The target was a response regulator transcription factor from Bacteroidota, possibly a single domain of it, with the sequence: MKNKRSGEKILIIEDDRELNRNIKEALVAENMQVETVYDGLLAERILSKSQFDCILLDINLPGKNGFDLAKDFRTHNIATPILMISAFSELEDKVHGYEMGADDYITKPFYMRELILKINSLIKRSQNIPVDLQENEIIIAHY

The starting binder was a nanobody of 113 residues: EVQLVESGGGVVQPGGSLRLSCVASRISVSRRWMAWYRQTPGNQRDWLATILRLGTLIYADSVKGRFTVSRDNAKNTVYLQMNSLRPEDTALYYCRDLLQDYWGQGTLVTVSS

This is the structural model for those sequences.
Amino acid sequence: MKNKRSGEKILIIEDDRELNRNIKEALVAENMQVETVYDGLLAERILSKSQFDCILLDINLPGKNGFDLAKDFRTHNIATPILMISAFSELEDKVHGYEMGADDYITKPFYMRELILKINSLIKRSQNIPVDLQENEIIIAHY
Amino acid sequence: EVQLVESGGGVVQPGGSLRLSCVASRISVSRRWMAWYRQTPGNQRDWLATILRLGTLIYADSVKGRFTVSRDNAKNTVYLQMNSLRPEDTALYYCRDLLQDYWGQGTLVTVSS
């Protein structure tokens, strides 16, 4: 529990309704605030209006493909962690995700504990700011 | 405006080691996706290794265990440590900023008996 920020805000961008719900339930059990979206164009609009501590981004989305969404998002925001989710496990697919600005990549099927560990690691590393971060007070400085 | 300058290439015997450097200007290598590639004549550039914005290291199978990517934020430099070099590692080596698609000019590594 120490050093865990209450209420980290997560956006899940995943069109599989059952998977999206299962991820949401697991993250809420970890005391995270979760928003969900099922469509790439809607996700793009939400990202323009709201800030998140981590984005979970499926590659195969209706509307706008997850690679394109990440690439476009990175033209304006390089600070927010992106964890890509994909059925494709080839190294080439992972490298392509990193080229679009992903910070990590998880392949389906995955263990929920693996997902949670990756999210926490990304948030922690992105919050490693020289400005003092107190356990009960956290100020995010984005570069 | 952005410049990436590779150095550290040279001639080395099989089994030897070299450390390549990529010094960046007008961008900070910290909090960026930086990668190394190599190219032999007549072929496309081959991806070798990436250091992600938050520090995760990813390697191509052909170099895993022999090559190590790292960065020194104070010197604004990305390194490729190459060990156990083989003749097939002979190539022109490039540094790349993945997000902005900037490339260096390359540094030549020759591995020969």

Residues are numbered sequentially along each chain, not by an antibody scheme. The site comprised target R74, L91, K94, V95, Y98, E99, M100, L122, R125 and S126 in helices, and I78, A79, T80, P81, G101, A102, D103 and N128 in loops. All structures and outcomes described here were computed, and none rests on a measured affinity.

In the starting model, W33 of the binder's CDR1 lay against target R74, G101 and A102. In CDR2, L52 and I58 met target Y98, R53 formed a salt bridge with target D103, and L54 rested on target D103, L122 and R125. From CDR3, R96 and L98 both engaged target E99. Framework Y37 hydrogen-bonded to that same glutamate, and framework W47 covered target L91 and V95. Every edit below was made to the binder, and each variant was built from and compared with the running best.

The first variant combined S28D in CDR1 with Q100F in CDR3 and was predicted to be beneficial. Neither position held a steady contact with the target before or after. The binder shifted, and its Y37 lost the hydrogen bond to target E99, so the contacts did not explain the gain. Both edits were carried forward.

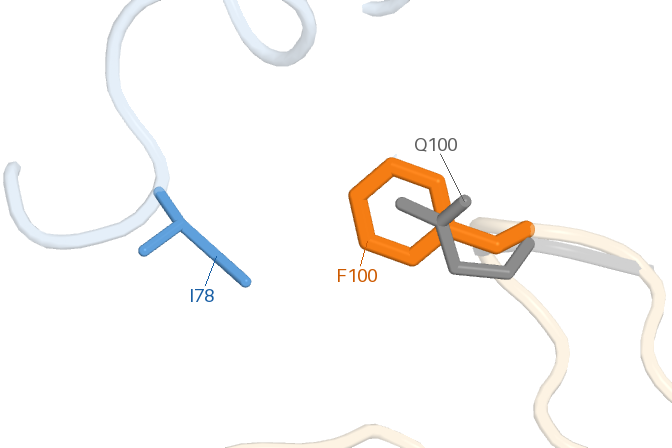
Q100F is shown near target I78, with the old side chain in gray, the new one in orange and the target in blue. Dashes in these pictures mark polar contacts in a single prediction; the text goes by what most predictions agree on, which may be fewer bonds.

With L52Y, R53Q and R96K, predicted affinity was far lower, and the variant was discarded. No reliable binding pose emerged. In the running best, binder L52 touched target Y98 and D103, while R53 paired with target D103 and hydrogen-bonded to the backbone of target I78 and A79; binder R96 had no steady contact at this stage. Crowding by tyrosine or loss of the charge at 53 could each have been responsible.

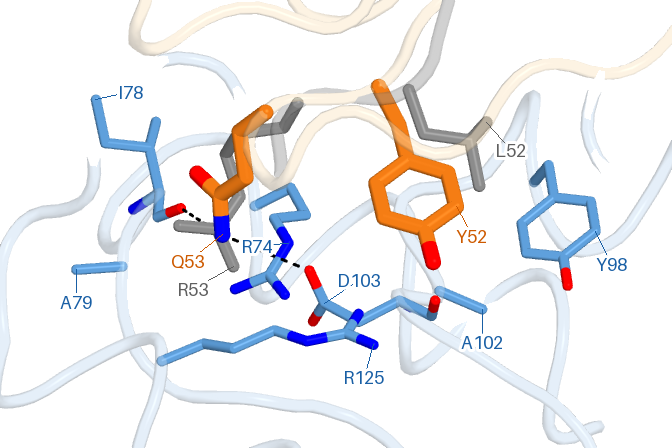
R53Q and L52Y are shown among target R74, I78, A79, Y98 and D103.

R53Y with L98N was predicted to be strongly deleterious and was not kept. The model could not place this binder with confidence. Tyrosine cannot reproduce the arginine's salt bridge to target D103, and asparagine offers less nonpolar surface than the leucine that lay against target E99, so either edit may have contributed.

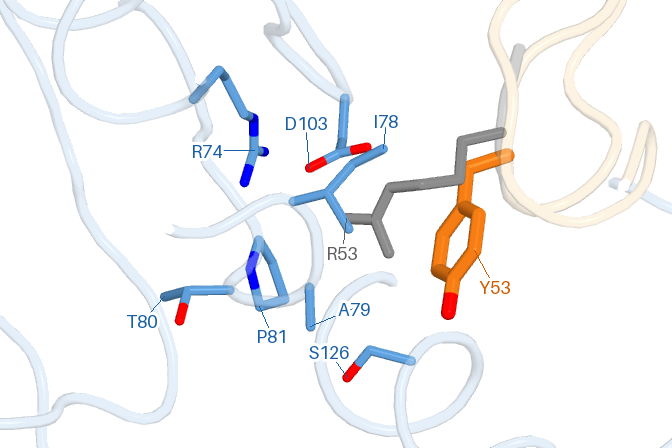
R53Y is overlaid on the earlier design's pose, beside target R74, I78, A79 and D103.

The combination of R31L, L54F and I58L was predicted to be neutral, leaving the running best unchanged. Binder F54 kept the leucine's contacts with target D103, L122, R125 and S126 and also reached I129. Binder position 58 stayed on target Y98, and position 31 only grazed the target in either form. As the pose shifted, binder Y37 regained its hydrogen bond, but W33 and R53 lost their packing against target R74 and A79, respectively. The gains and losses may have cancelled.

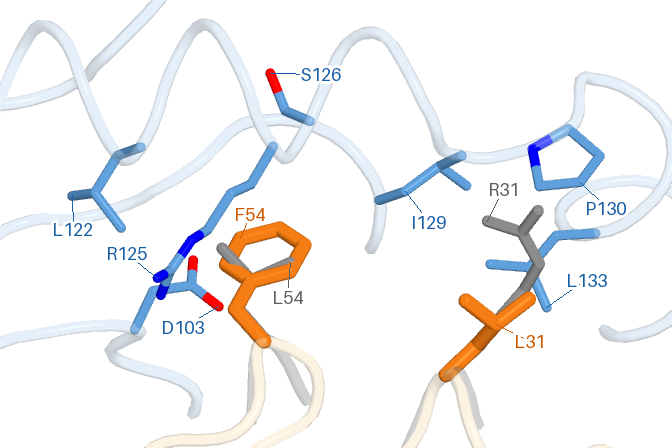
L54F and R31L are shown with target D103, L122, R125, I129 and P130, with the old binder overlaid on the new pose.

L52A and L99I together gave a much higher predicted affinity and became part of the running best. Binder A52 still touched target Y98 but no longer D103, and in the shifted pose binder T56 also settled against target Y98. Position 99 in CDR3 made only glancing contacts before and after. Plausibly, the smaller side chain let CDR2 fit more closely around the tyrosine, although neither edit was tested alone.

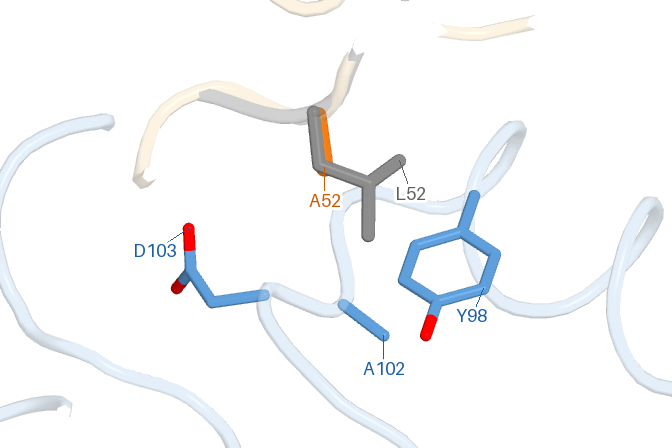
L52A is shown with target Y98, A102 and D103, with the old binder overlaid on the new pose.

Next came L54F and I58L with Y102L, a variant that was superior by the score and was carried forward. Binder F54 lay against target D103, L122, R125 and S126, giving up the leucine's contact with target P81 and its backbone hydrogen bond to target R125. Binder L58 reached target V95 as well as Y98, and W33 gained contact with that tyrosine, while position 102 had no steady partner. Better nonpolar packing was a possible cause. Since both CDR2 edits had appeared in a neutral variant, their value may have depended on the accompanying residues.

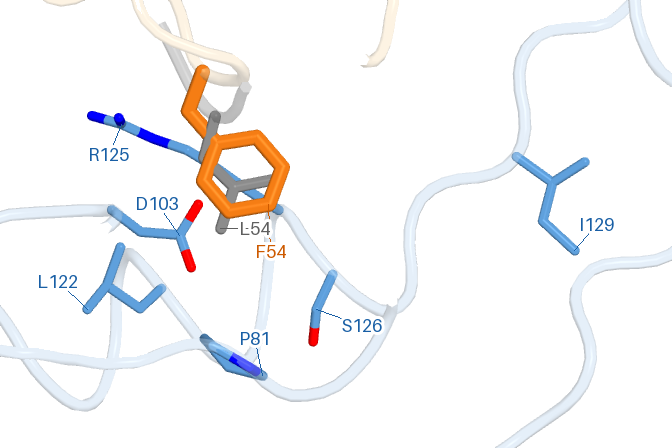
L54F is shown among target P81, D103, L122, R125 and S126.

The predicted effect of D28Y with L58Q was strongly negative, and neither was retained. Binder Y28 made new contacts with target P130, V131 and D132, including a backbone hydrogen bond, and R31 gained target I129 and P130. Binder Q58, however, kept only target Y98 and lost V95. This suggested that added contact at the edge of the site could not compensate for a polar group on the hydrophobic face of the helix.

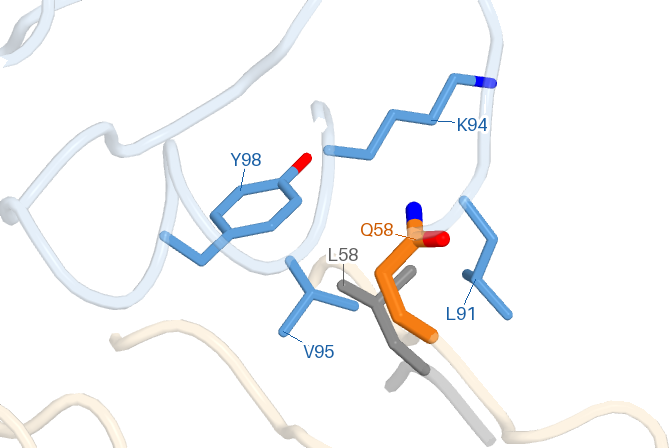
L58Q is shown facing target L91, K94, V95 and Y98.

A variant carrying S30W and W33S in CDR1 was less likely to bind, by the model, and was set aside. Binder W33 had covered target R74, Y98 and G101 and hydrogen-bonded to the backbone of target A102. Serine kept none of this, and the new tryptophan at 30 found no steady partner. Some contacts formed elsewhere, but binder L58 lost target V95. Removal of the large indole ring seemed the likelier cause.

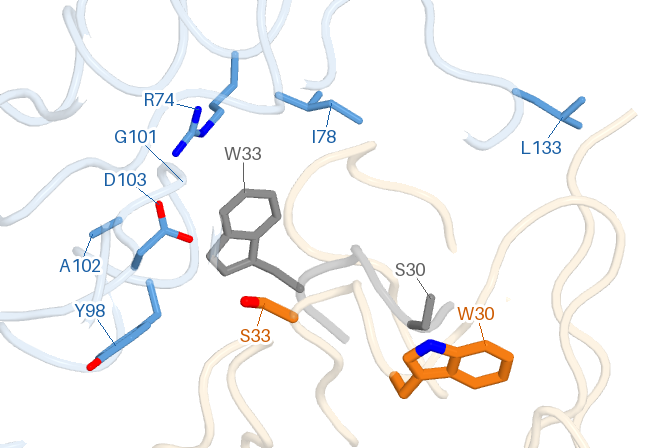
W33S and S30W are shown with target R74, Y98, G101, A102 and L133.

D28W with F54S was far inferior by the score and was dropped. No dependable pose was found. Binder D28 had made no steady contact, whereas F54 had rested on target D103, L122, R125 and S126. A small polar serine would probably leave that surface uncovered, though an effect of the tryptophan could not be excluded.

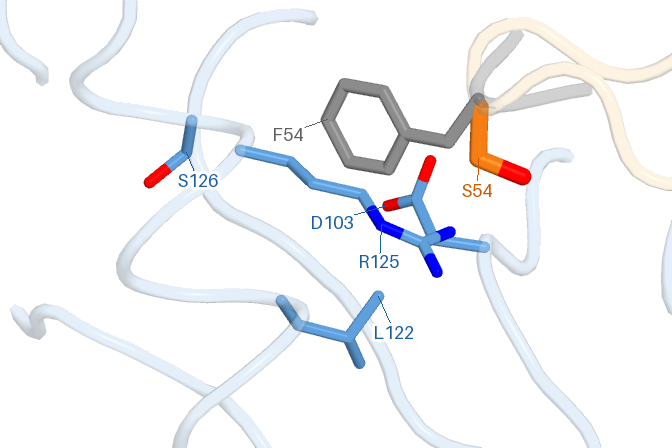
F54S is overlaid on the earlier design's pose, with target D103, L122, R125 and S126.

Two CDR3 edits, R96M and L98W, lowered predicted affinity sharply and were rejected. In the running best, binder R96 formed a salt bridge with target E99, which uncharged methionine could not maintain. Binder W98 extended beyond target E99 onto V95 and Y98, but the pose moved and framework W47 came away from target L91. The lost charge pair and displacement by the bulky ring were both plausible explanations.

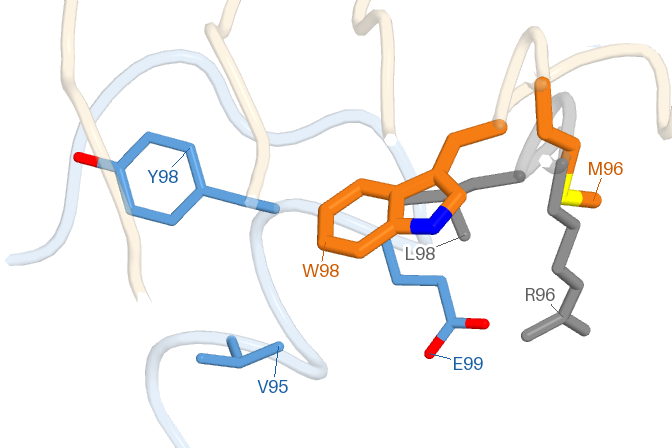
L98W and R96M are shown beside target V95, Y98 and E99.

R32Y with L98F was predicted to be highly deleterious, so the running best stood. Binder Y32 lay against target I78, which the arginine had only brushed, and F98 touched target Y98 in addition to E99. Binder W33 also gained packing against target A102. These added contacts did not account for the outcome.

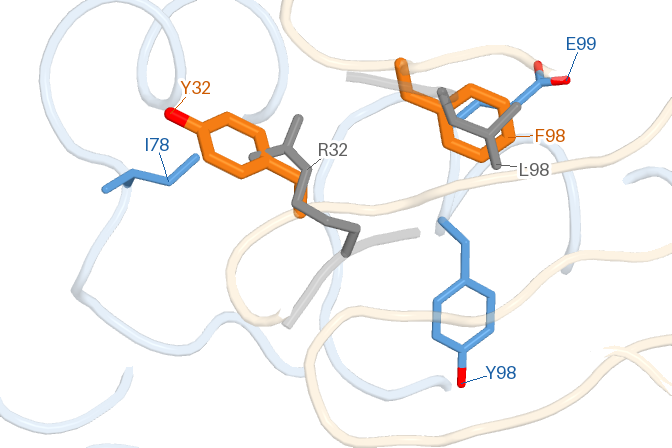
L98F and R32Y are shown with target I78, Y98 and E99.

For R31L, F54Y and L98K, the predicted effect was negative, and the edits were not adopted. In a shifted pose, binder K98 formed a salt bridge with target E99 while R96 lost its own, so one charge pair replaced another. Binder Y54 lost target S126, and position 31 remained marginal. A new salt bridge from binder D101 to target K71 and closer contacts by binder I99 were apparently insufficient compensation.

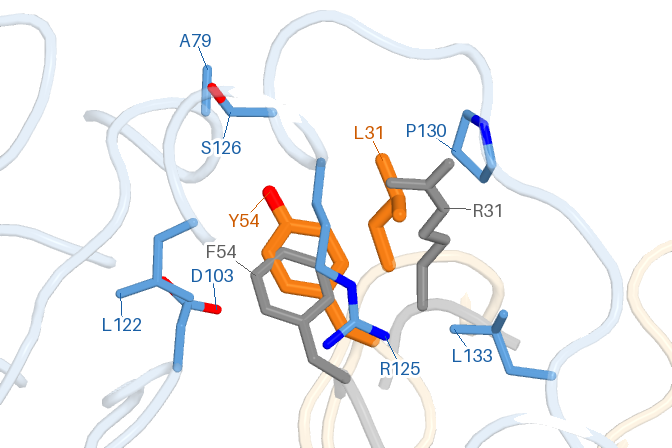
F54Y and R31L are shown with target D103, L122, R125, S126 and P130.

Combining R32L with L98N gave a variant that was inferior by the score and was left behind. Binder position 32 lost its faint contact with target I78. Binder N98 still touched target E99, but the salt bridge from binder R96 to that glutamate disappeared. Leucine at 98 may therefore have helped to position or shield the charge pair.

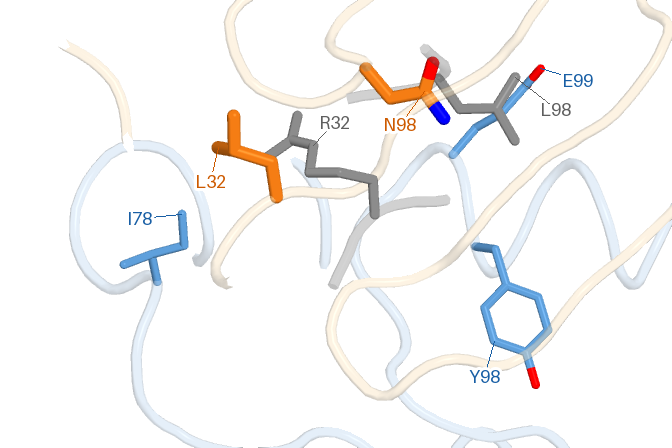
L98N and R32L are shown near target I78, Y98 and E99.

R31I, R32I and A52V made the nanobody less likely to bind, by the model, and were not carried forward. Binder I31 reached target L133, and I32 had no steady contact. Binder V52 touched target D103 as well as Y98, as leucine once had. A larger nonpolar group beside that aspartate may have been unfavorable, but the removal of two CDR1 arginines could also have mattered.

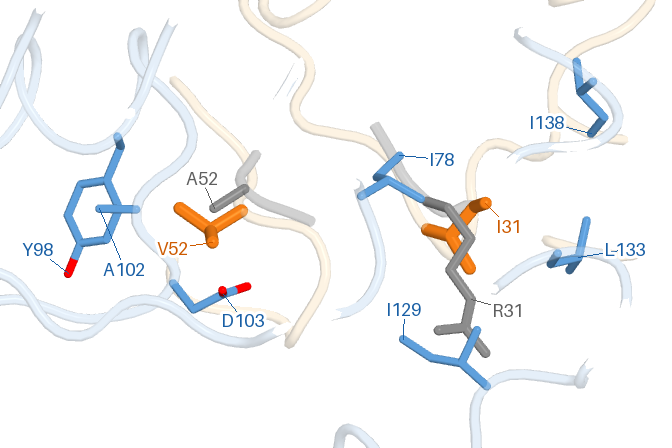
R31I and A52V are shown with target Y98, D103, I129 and L133.

Predicted affinity was much lower with S30F, W33D and L98V, and the running best was retained. The model gave no trustworthy pose. Aspartate removed the ring that had spanned target R74, Y98 and G101, and would have placed a negative charge in a site containing target E99 and D103. Valine also shortened the side chain facing target E99, so the causes could not be separated.

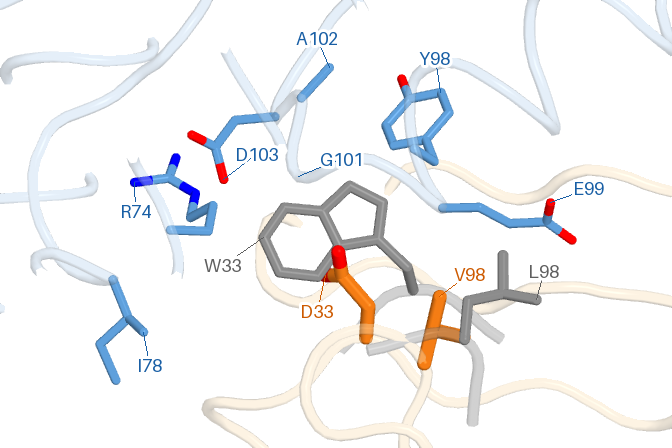
W33D and L98V are shown with target R74, Y98, E99, G101 and D103.

A52L and F54L, which restored both starting leucines, had a large negative predicted effect and were discarded. The binder could no longer be placed reliably. The result agreed with a preference for a small residue against target Y98 and a phenyl ring against target L122 and R125. Earlier designs had adopted a pose with both leucines, however, so the surrounding sequence probably mattered too.

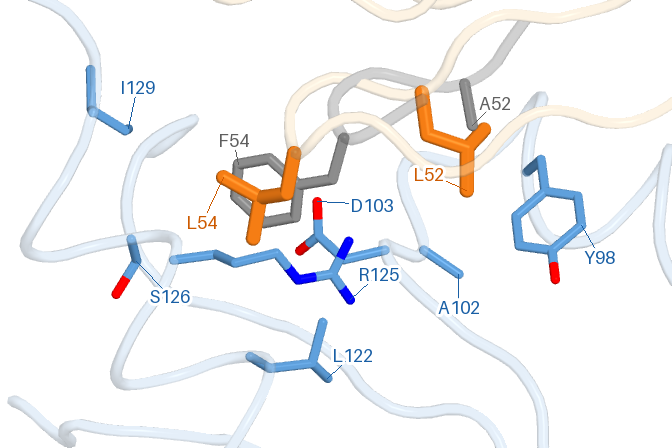
F54L and A52L are shown among target Y98, D103, L122, R125 and S126.

A variant joining A52L and F54L to T56G was far inferior by the score and was not kept. In its shifted pose, binder L52 stayed on target Y98, and L54 recovered the backbone hydrogen bond to target R125 but lost L122. Binder G56, lacking a side chain, no longer touched target Y98, and L58 lost target V95. CDR2 thus appeared to cover less of the site's nonpolar surface.

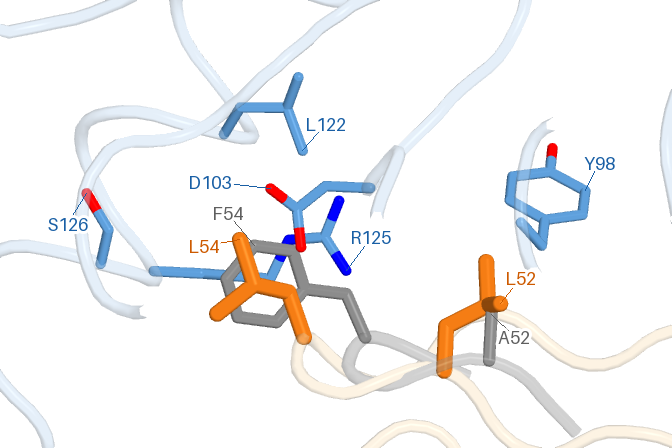
F54L and A52L are shown against target Y98, D103, L122 and R125.

The best design overall was the sixth variant, which carried S28D, L52A, L54F, I58L, L99I, Q100F and Y102L. It was far superior to the start by the score, and its interface was modelled with confidence. Its sequence was: EVQLVESGGGVVQPGGSLRLSCVASRIDVSRRWMAWYRQTPGNQRDWLATIARFGTLLYADSVKGRFTVSRDNAKNTVYLQMNSLRPEDTALYYCRDLIFDLWGQGTLVTVSS

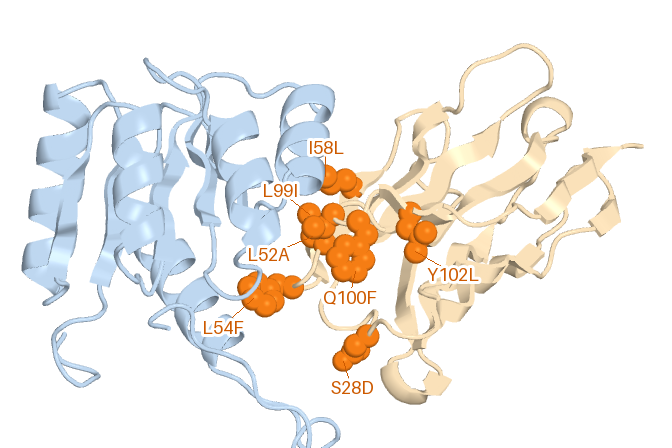
The whole final complex is shown with the target in pale blue, the binder in pale orange and the side chains that differ from the start as orange spheres.

Taken together, the predictions favored a binder that surrounded target Y98 with well-fitted side chains and paired an arginine with each of two nearby acids. Because edits always came in groups, the preferences at single positions remain inferences. In CDR2, the favored pattern was a small alanine at 52 and threonine at 56 against target Y98, arginine at 53 for target D103, phenylalanine at 54 against target L122 and R125, and leucine at 58 across target V95 and Y98. Binder W33 supplied a broad ring and a hydrogen bond to the target backbone, and W47, which was never varied, covered target L91 and V95. In CDR3, the predictions favored R96 paired with target E99 and a leucine beside it at 98.

The predictions disfavored variants with more bulk at binder position 52, small or polar residues at 33, 54 or 58, loss of the arginine at 53 or 96, or any of the tested replacements for L98. Extra hydrophobic contacts from binder positions 28, 31 and 32 at the rim of the site never accompanied a higher predicted affinity.